# Nanobody variants against a bacterial plasmid stabilization system protein

Target, a bacterial plasmid stabilization system protein: MKYNVFFLSDAEEDLYEIFNYKAKNDSVIKADKLLNNIEEVCKSLSNLPNKGHIPPELECISILDYKEIHHLPYRIIYQIINNNVYIHCILDGRRDIQEILLHRLLR

Starting nanobody binder, numbered sequentially along the chain: EVQLVESGGGLVQPGGSLTLSCAASGFTFRIFRMAWYRQAPGKKRELVAYIFLYGNTSYMKSVKGRFTISRDNAKNSVYLQMNSLRAEDTAVYYCAAAAKKGNPRYWGQGTLVTVSS

All structures and outcomes here are computed predictions rather than measurements, and real binding may differ.

## 1. Leu53 to Tyr

Should the binder with Leu53 swapped to Tyr bind the target worse than the starting design?

Result: Yes, it is predicted to bind worse. In CDR2, Leu53 rests against target Glu12 and hydrogen-bonds to it through its backbone. The mutant has no reliable placement on the target, perhaps because a rigid ring fits poorly here.

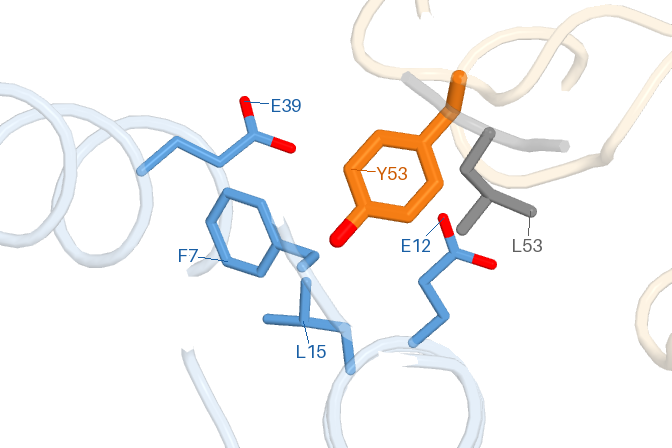
Leu53 to Tyr, with the old side chain gray, the new one orange, and target Phe7, Glu12, Leu15 and Glu39 blue. The close-ups each come from a single predicted structure, whose polar contacts are dashed; only those that persist from model to model count as bonds in the text.

## 2. Thr28 to Asn

Does swapping Thr28 to Asn compromise binding?

Result: Yes, predicted binding is compromised. Thr28 in CDR1 lies against target Phe19. Asn is more polar and lacks threonine's methyl group, so it may suit that ring less well, though the mutant's contacts are uncertain.

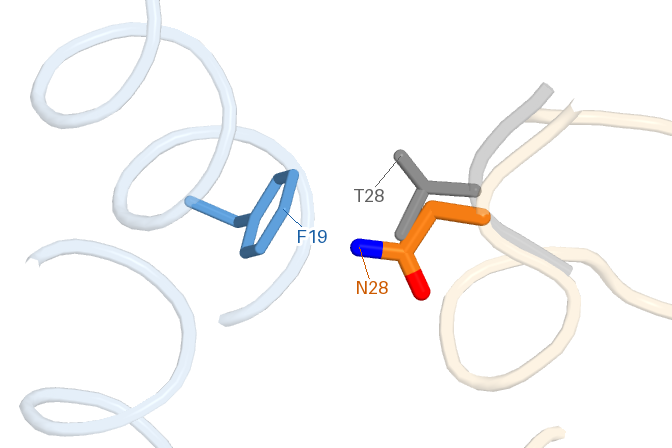
Thr28 to Asn, beside target Phe19.

## 3. Thr28 to Arg and Leu53 to Phe

How would you describe the impact on binding of Thr28 to Arg with Leu53 to Phe?

Result: Most likely negative, by the prediction. The original residues touch target Phe19 and Glu12, respectively, and the mutant cannot be placed with confidence. Either the long charged chain at 28 or the ring at 53 could be responsible.

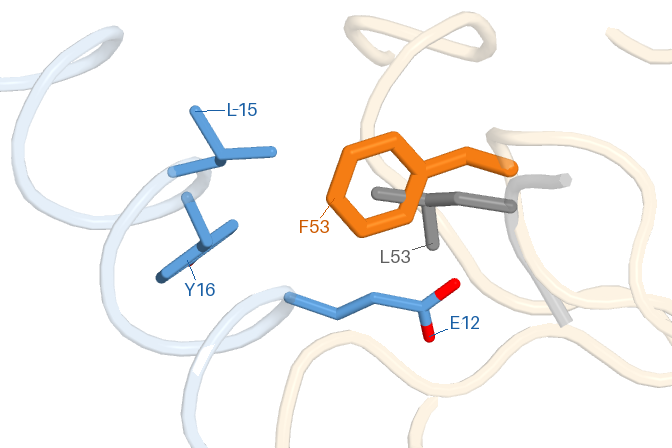
Leu53 to Phe, with target Glu12, Leu15 and Tyr16.

## 4. Thr28 to Glu and Phe52 to Glu

Is swapping both Thr28 and Phe52 to Glu likely to strengthen binding?

Result: No, it is expected to weaken it. Thr28 meets target Phe19, while Phe52 in CDR2 leans on target Glu12. No dependable arrangement emerges for the mutant. Repulsion between the new Glu52 and target Glu12 is plausible, but the two swaps are not separated.

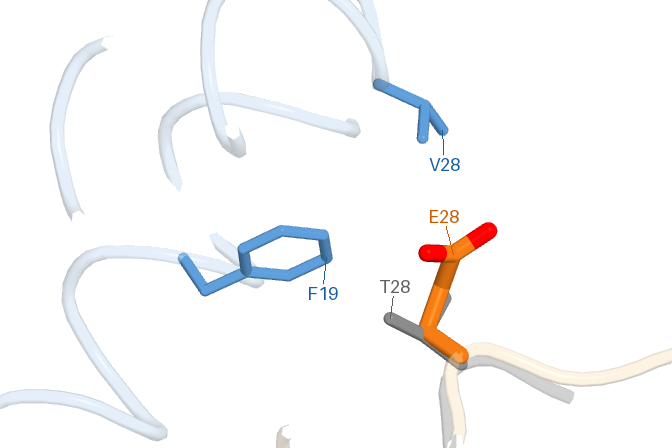
Thr28 to Glu, near target Phe19 and Val28.

## 5. Ile31 to Phe and Phe52 to Asn

Is the mutant with Ile31 to Phe and Phe52 to Asn worse at binding than the best design so far?

Result: Yes, it is computed to be worse. Ile31 in CDR1 nestles against target Tyr16 and Phe19, and Phe52 against target Glu12. Reshaping the first contact or losing the ring at the second could be costly, but the new contacts are unresolved.

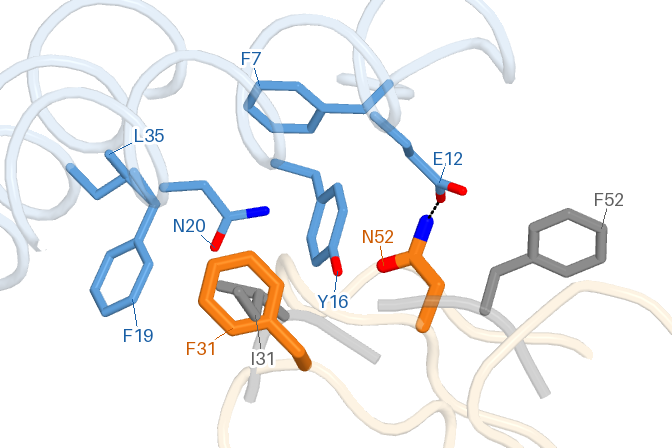
Ile31 to Phe and Phe52 to Asn, among target residues including Glu12, Tyr16 and Phe19.

## 6. Lys100 to Arg

How does Lys100 to Arg alter the way the binder recognises the target?

Result: Predicted recognition worsens. Lys100 in CDR3 only grazes target Glu13 and Glu17. Arg keeps the positive charge, yet the mutant's position on the target becomes uncertain. These light contacts do not explain the loss.

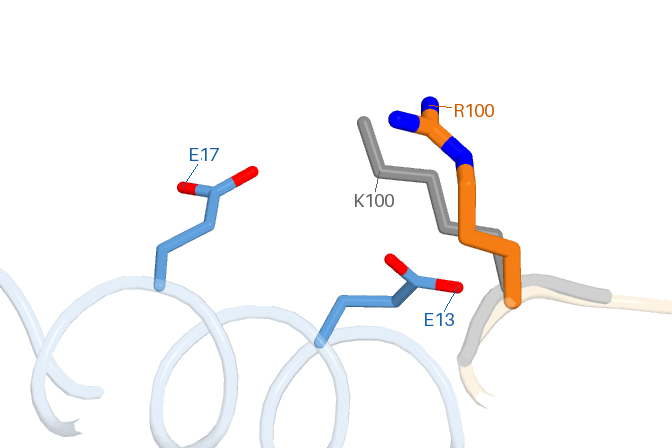
Lys100 to Arg, with target Glu13 and Glu17.

## 7. Phe32 to Leu

In deciding what to keep, should we expect Phe32 to Leu to bind worse than the best design so far?

Result: Yes, its modelled binding is worse. Phe32 in CDR1 presses against target Tyr16. Leu remains hydrophobic but gives up the flat aromatic face, which may matter beside another ring. There is no trustworthy mutant structure to confirm this.

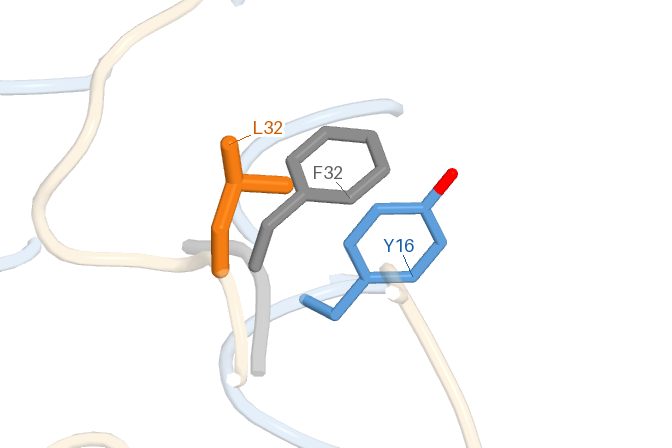
Phe32 to Leu, beside target Tyr16.

## 8. Arg30 to Tyr and Ile31 to Met

Can you tell whether Arg30 to Tyr with Ile31 to Met compromises binding?

Result: Yes, the pair is predicted to compromise it. Arg30 in CDR1 forms salt bridges with target Asp32 and Glu39, hydrogen-bonds to Asn36 and touches Leu35. Neutral Tyr cannot replace those bridges. That is a plausible cause, although Ile31 changes too and the mutant's placement is unclear.

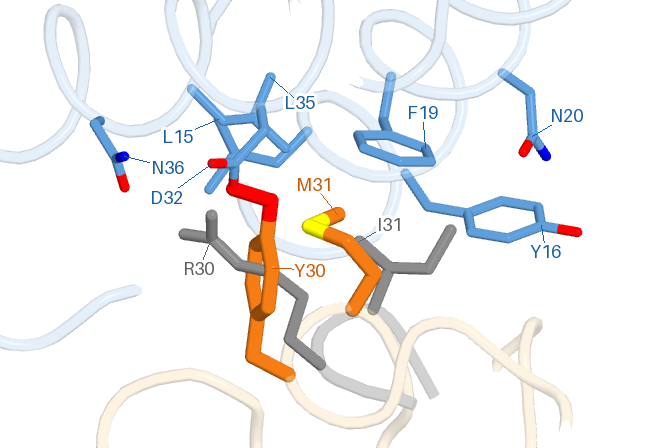
Arg30 to Tyr and Ile31 to Met, among target residues including Tyr16, Phe19, Asp32 and Asn36.

## 9. Arg33 to Asp and Leu53 to Met

What impact would Arg33 to Asp with Leu53 to Met have on binding?

Result: The predicted impact is negative. Arg33 in CDR1 hydrogen-bonds to target Ser9 and pairs with the charges of Glu12 and Glu13, which would probably repel Asp. The mutant yields no reliable complex, and the effect of Met53 cannot be judged from this pair. The starting design remains the best design so far.

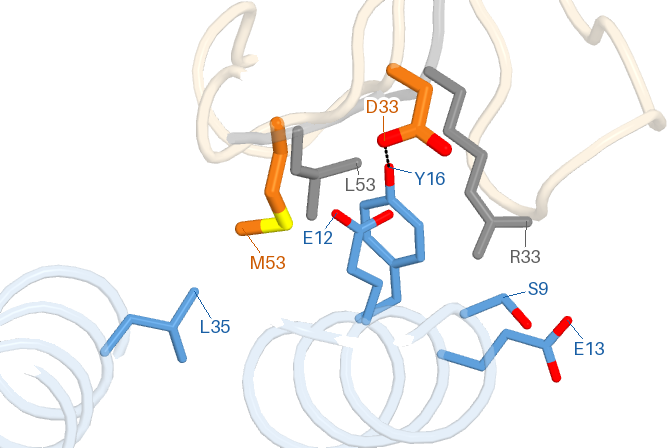
Arg33 to Asp and Leu53 to Met, with target residues including Ser9, Glu12 and Glu13.

## 10. Arg105 to Leu

Is Arg105 to Leu likely to strengthen binding?

Result: Yes, stronger binding is predicted, and the swap is carried forward. Arg105 in CDR3 only brushes target Tyr16, and Leu makes no persistent target contact. Elsewhere, target Glu13 gains packing from binder Arg33 and a backbone hydrogen bond from binder Lys101. The benefit may be indirect, through how CDR3 settles.

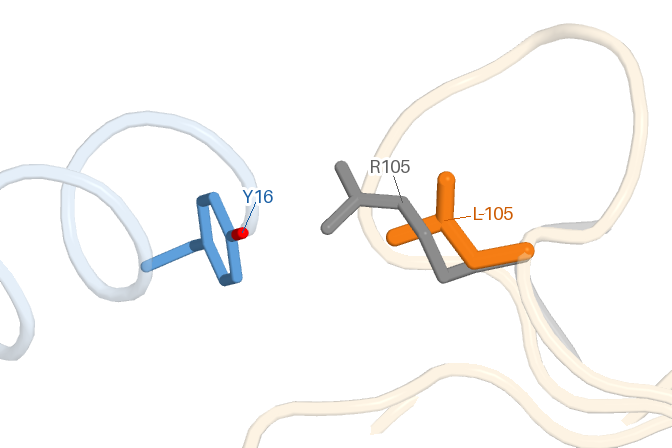
Arg105 to Leu, with target Tyr16.

## 11. Ile31 to Met and Lys101 to Gly

Is the mutant with Ile31 to Met and Lys101 to Gly a worse binder than the best design so far?

Result: Yes, it is predicted to be far worse. Ile31 touches target Tyr16 and Phe19, while the backbone of Lys101 in CDR3 bonds to target Glu13. Met might fit the rings less well, or Gly might loosen the loop. The mutant's geometry is uncertain, and neither swap is tested alone.

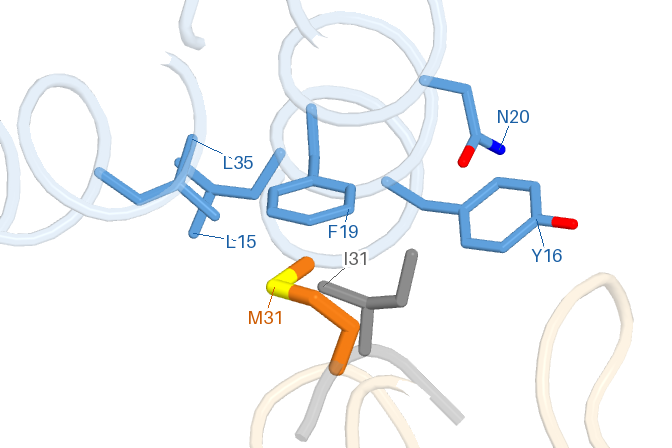
Ile31 to Met, with target Leu15, Tyr16, Phe19, Asn20 and Leu35.

## 12. Asn56 to Val

How does Asn56 to Val change recognition of the target?

Result: Computed recognition worsens greatly. Asn56 in CDR2 makes only marginal contact with target Phe7, yet with Val the binder finds no convincing position. So small a contact does not account for so large a drop.

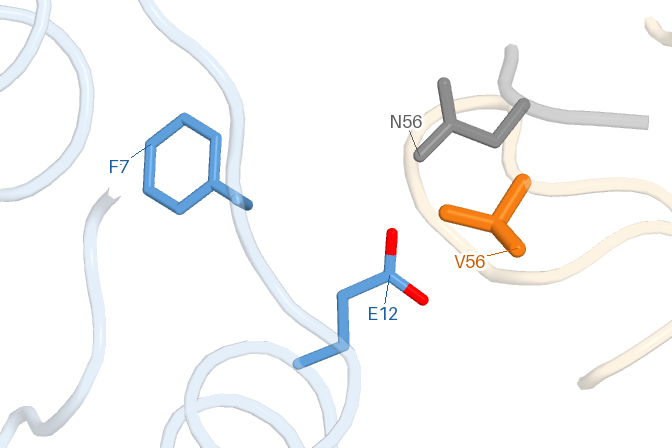
Asn56 to Val, with target Phe7 and Glu12.

## 13. Ile31 to Trp and Lys100 to Asn

Should Ile31 to Trp with Lys100 to Asn bind worse than the best design so far?

Result: No, predicted binding is about the same, and the pair is not kept. Trp31 retains target Phe19, leaves Tyr16, reaches Leu35, Asn36 and Glu39, and hydrogen-bonds to Asp32. Lys100, which by now touches target Glu13 and Tyr16 and forms a salt bridge with Glu17, becomes an Asn that just skims Tyr16.

Elsewhere, binder Tyr54 gains a backbone hydrogen bond to target Glu12, and binder Lys101 settles against target Glu13. However, binder Arg30 loses its bridge to target Asp32, and binder Arg33 its bonds to target Ser9. Gains and losses appear to cancel.

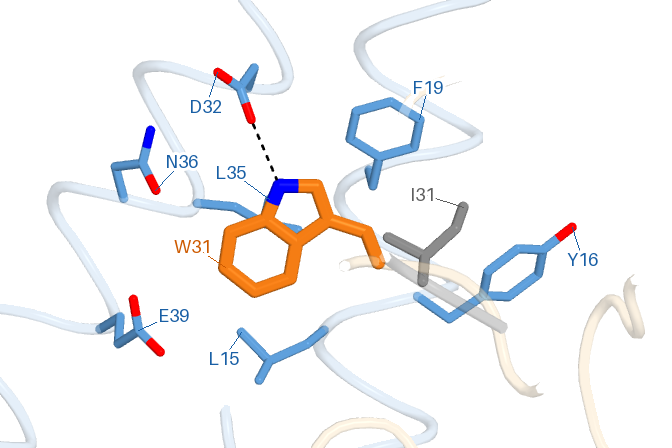
Ile31 to Trp, among target residues including Phe19, Asp32, Leu35, Asn36 and Glu39.

## 14. Tyr54 to Met

Does Tyr54 to Met compromise binding?

Result: Yes, binding is expected to suffer. Tyr54 in CDR2 lies against target Phe7, Glu12, Leu15 and Glu39, and hydrogen-bonds to Glu39. The mutant's contacts cannot be assigned, but losing both ring and hydroxyl is a likely explanation.

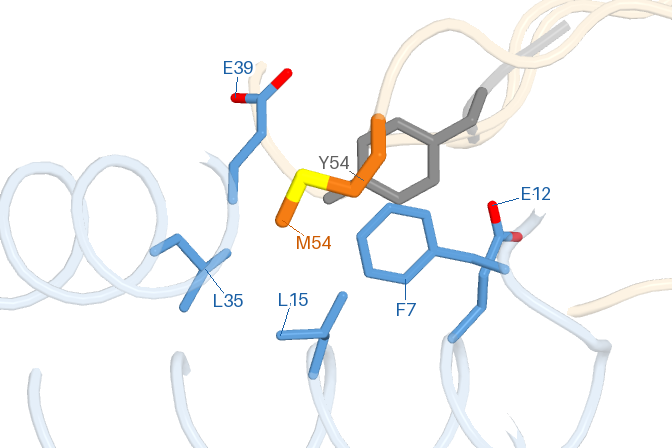
Tyr54 to Met, with target Phe7, Glu12, Leu15, Leu35 and Glu39.

## 15. Leu53 to Met

How would you describe the impact of Leu53 to Met alone on binding?

Result: Strongly positive in the prediction, and the swap is carried forward. Met53 keeps the packing and backbone hydrogen bond with target Glu12 and also reaches target Leu15. Binder Arg30 adds a hydrogen bond to the backbone of target Asp32.

A flexible, unbranched chain may reach this hydrophobic spot more easily than Leu or a ring. The outcome also points to Asp33 as the problem in mutant 9, although that design still had Arg105.

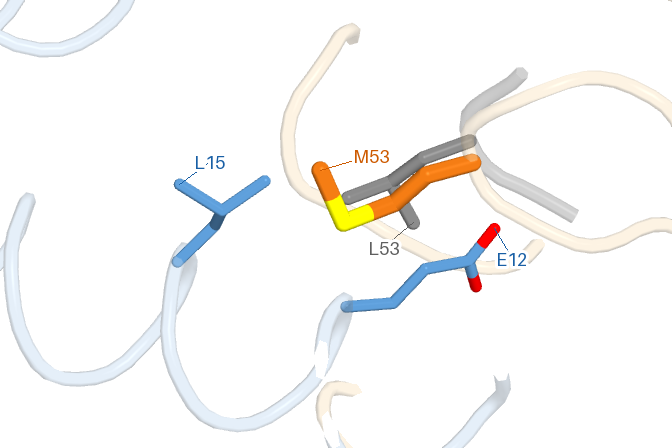
Leu53 to Met, with target Glu12 and Leu15.

## 16. Phe52 to Tyr and Ser58 to Asp

Are Phe52 to Tyr and Ser58 to Asp together likely to strengthen binding?

Result: Yes, modelled binding improves, and both CDR2 swaps are carried forward. Tyr52 rests on target Glu12 as Phe did, and position 58 has no lasting target contact before or after. The contacts do not explain the gain, and neither swap can take the credit alone.

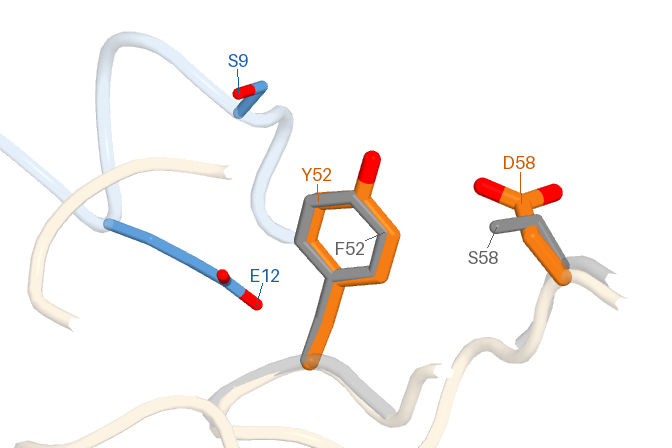
Phe52 to Tyr and Ser58 to Asp, with target Ser9 and Glu12.

## 17. Arg33 to Tyr

Is the Arg33 to Tyr mutant worse at binding than the best design so far?

Result: Yes, it is computed to be far worse. Arg33's hydrogen bonds to target Ser9 and salt bridges with Glu12 and Glu13 give way to glancing contacts. Binder Lys100 also loses its packing against target Glu13, while binder Tyr52 gains contact with target Ser9. This acidic patch appears to need a positive partner.

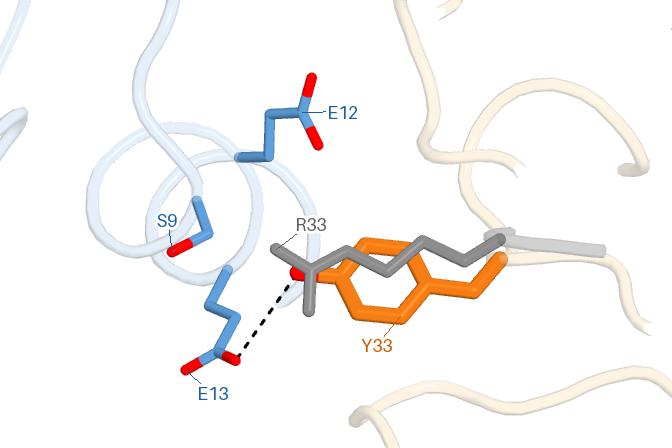
Arg33 to Tyr, with target Ser9, Glu12 and Glu13.

## 18. Ala99 to Arg

How does Ala99 to Arg alter the way the binder recognises the target?

Result: Recognition is predicted to worsen. Ala99 in CDR3 touches target Tyr16, and Arg keeps that contact and adds a hydrogen bond. However, binder Phe32, Arg33 and Met53 lose their packing against target Tyr16, Glu13 and Leu15, respectively. The larger side chain seems to gain its bond by disturbing the wider fit.

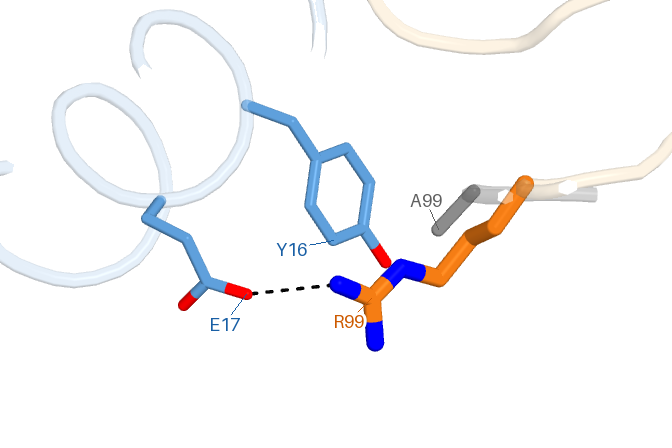
Ala99 to Arg, with target Tyr16 and Glu17.

## The best design overall

Mutant 16 ranks highest, with predicted binding far better than the start. It carries Phe52 to Tyr, Leu53 to Met, Ser58 to Asp and Arg105 to Leu.

Its sequence: EVQLVESGGGLVQPGGSLTLSCAASGFTFRIFRMAWYRQAPGKKRELVAYIYMYGNTDYMKSVKGRFTISRDNAKNSVYLQMNSLRAEDTAVYYCAAAAKKGNPLYWGQGTLVTVSS

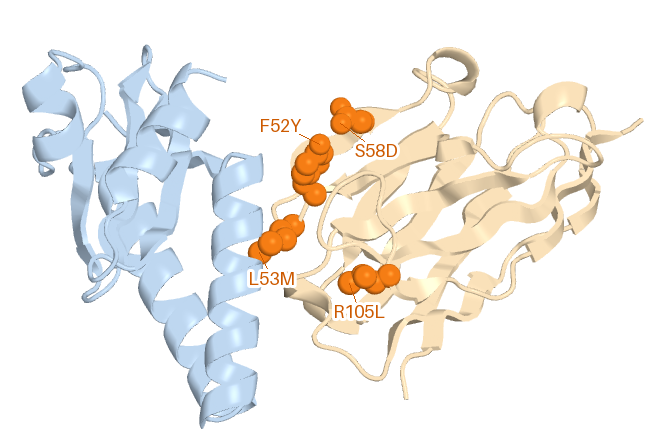
The whole final complex, with the target pale blue, the binder pale orange and the side chains that differ from the start as orange spheres.

## What this target wants from a binder

The predictions favor positive side chains facing the acidic patches of this mostly helical site. Binder Arg33 meets target Glu12 and Glu13, and binder Arg30 meets target Asp32 and Glu39. The evidence is firmer for Arg33, which is swapped on its own.

They also favor close packing around target Tyr16 and Phe19, supplied by binder Thr28, hydrophobic Ile31, aromatic Phe32 and small Ala99. In CDR2, they favor flexible Met53 reaching target Leu15, and Tyr54 offering a ring to target Phe7 and a hydrogen bond to Glu39. Binder Tyr52 and Asp58 are favored as a pair, and Leu105 is preferred to Arg despite lacking a stable target contact.

The predictions argue against removing the charge at binder position 33, losing the rings at 32 or 54, or placing Asn at 28, Tyr at 53 or Arg at 99. They also disfavor Val at 56 and Arg at 100, so a position with only light contacts is not necessarily free to change.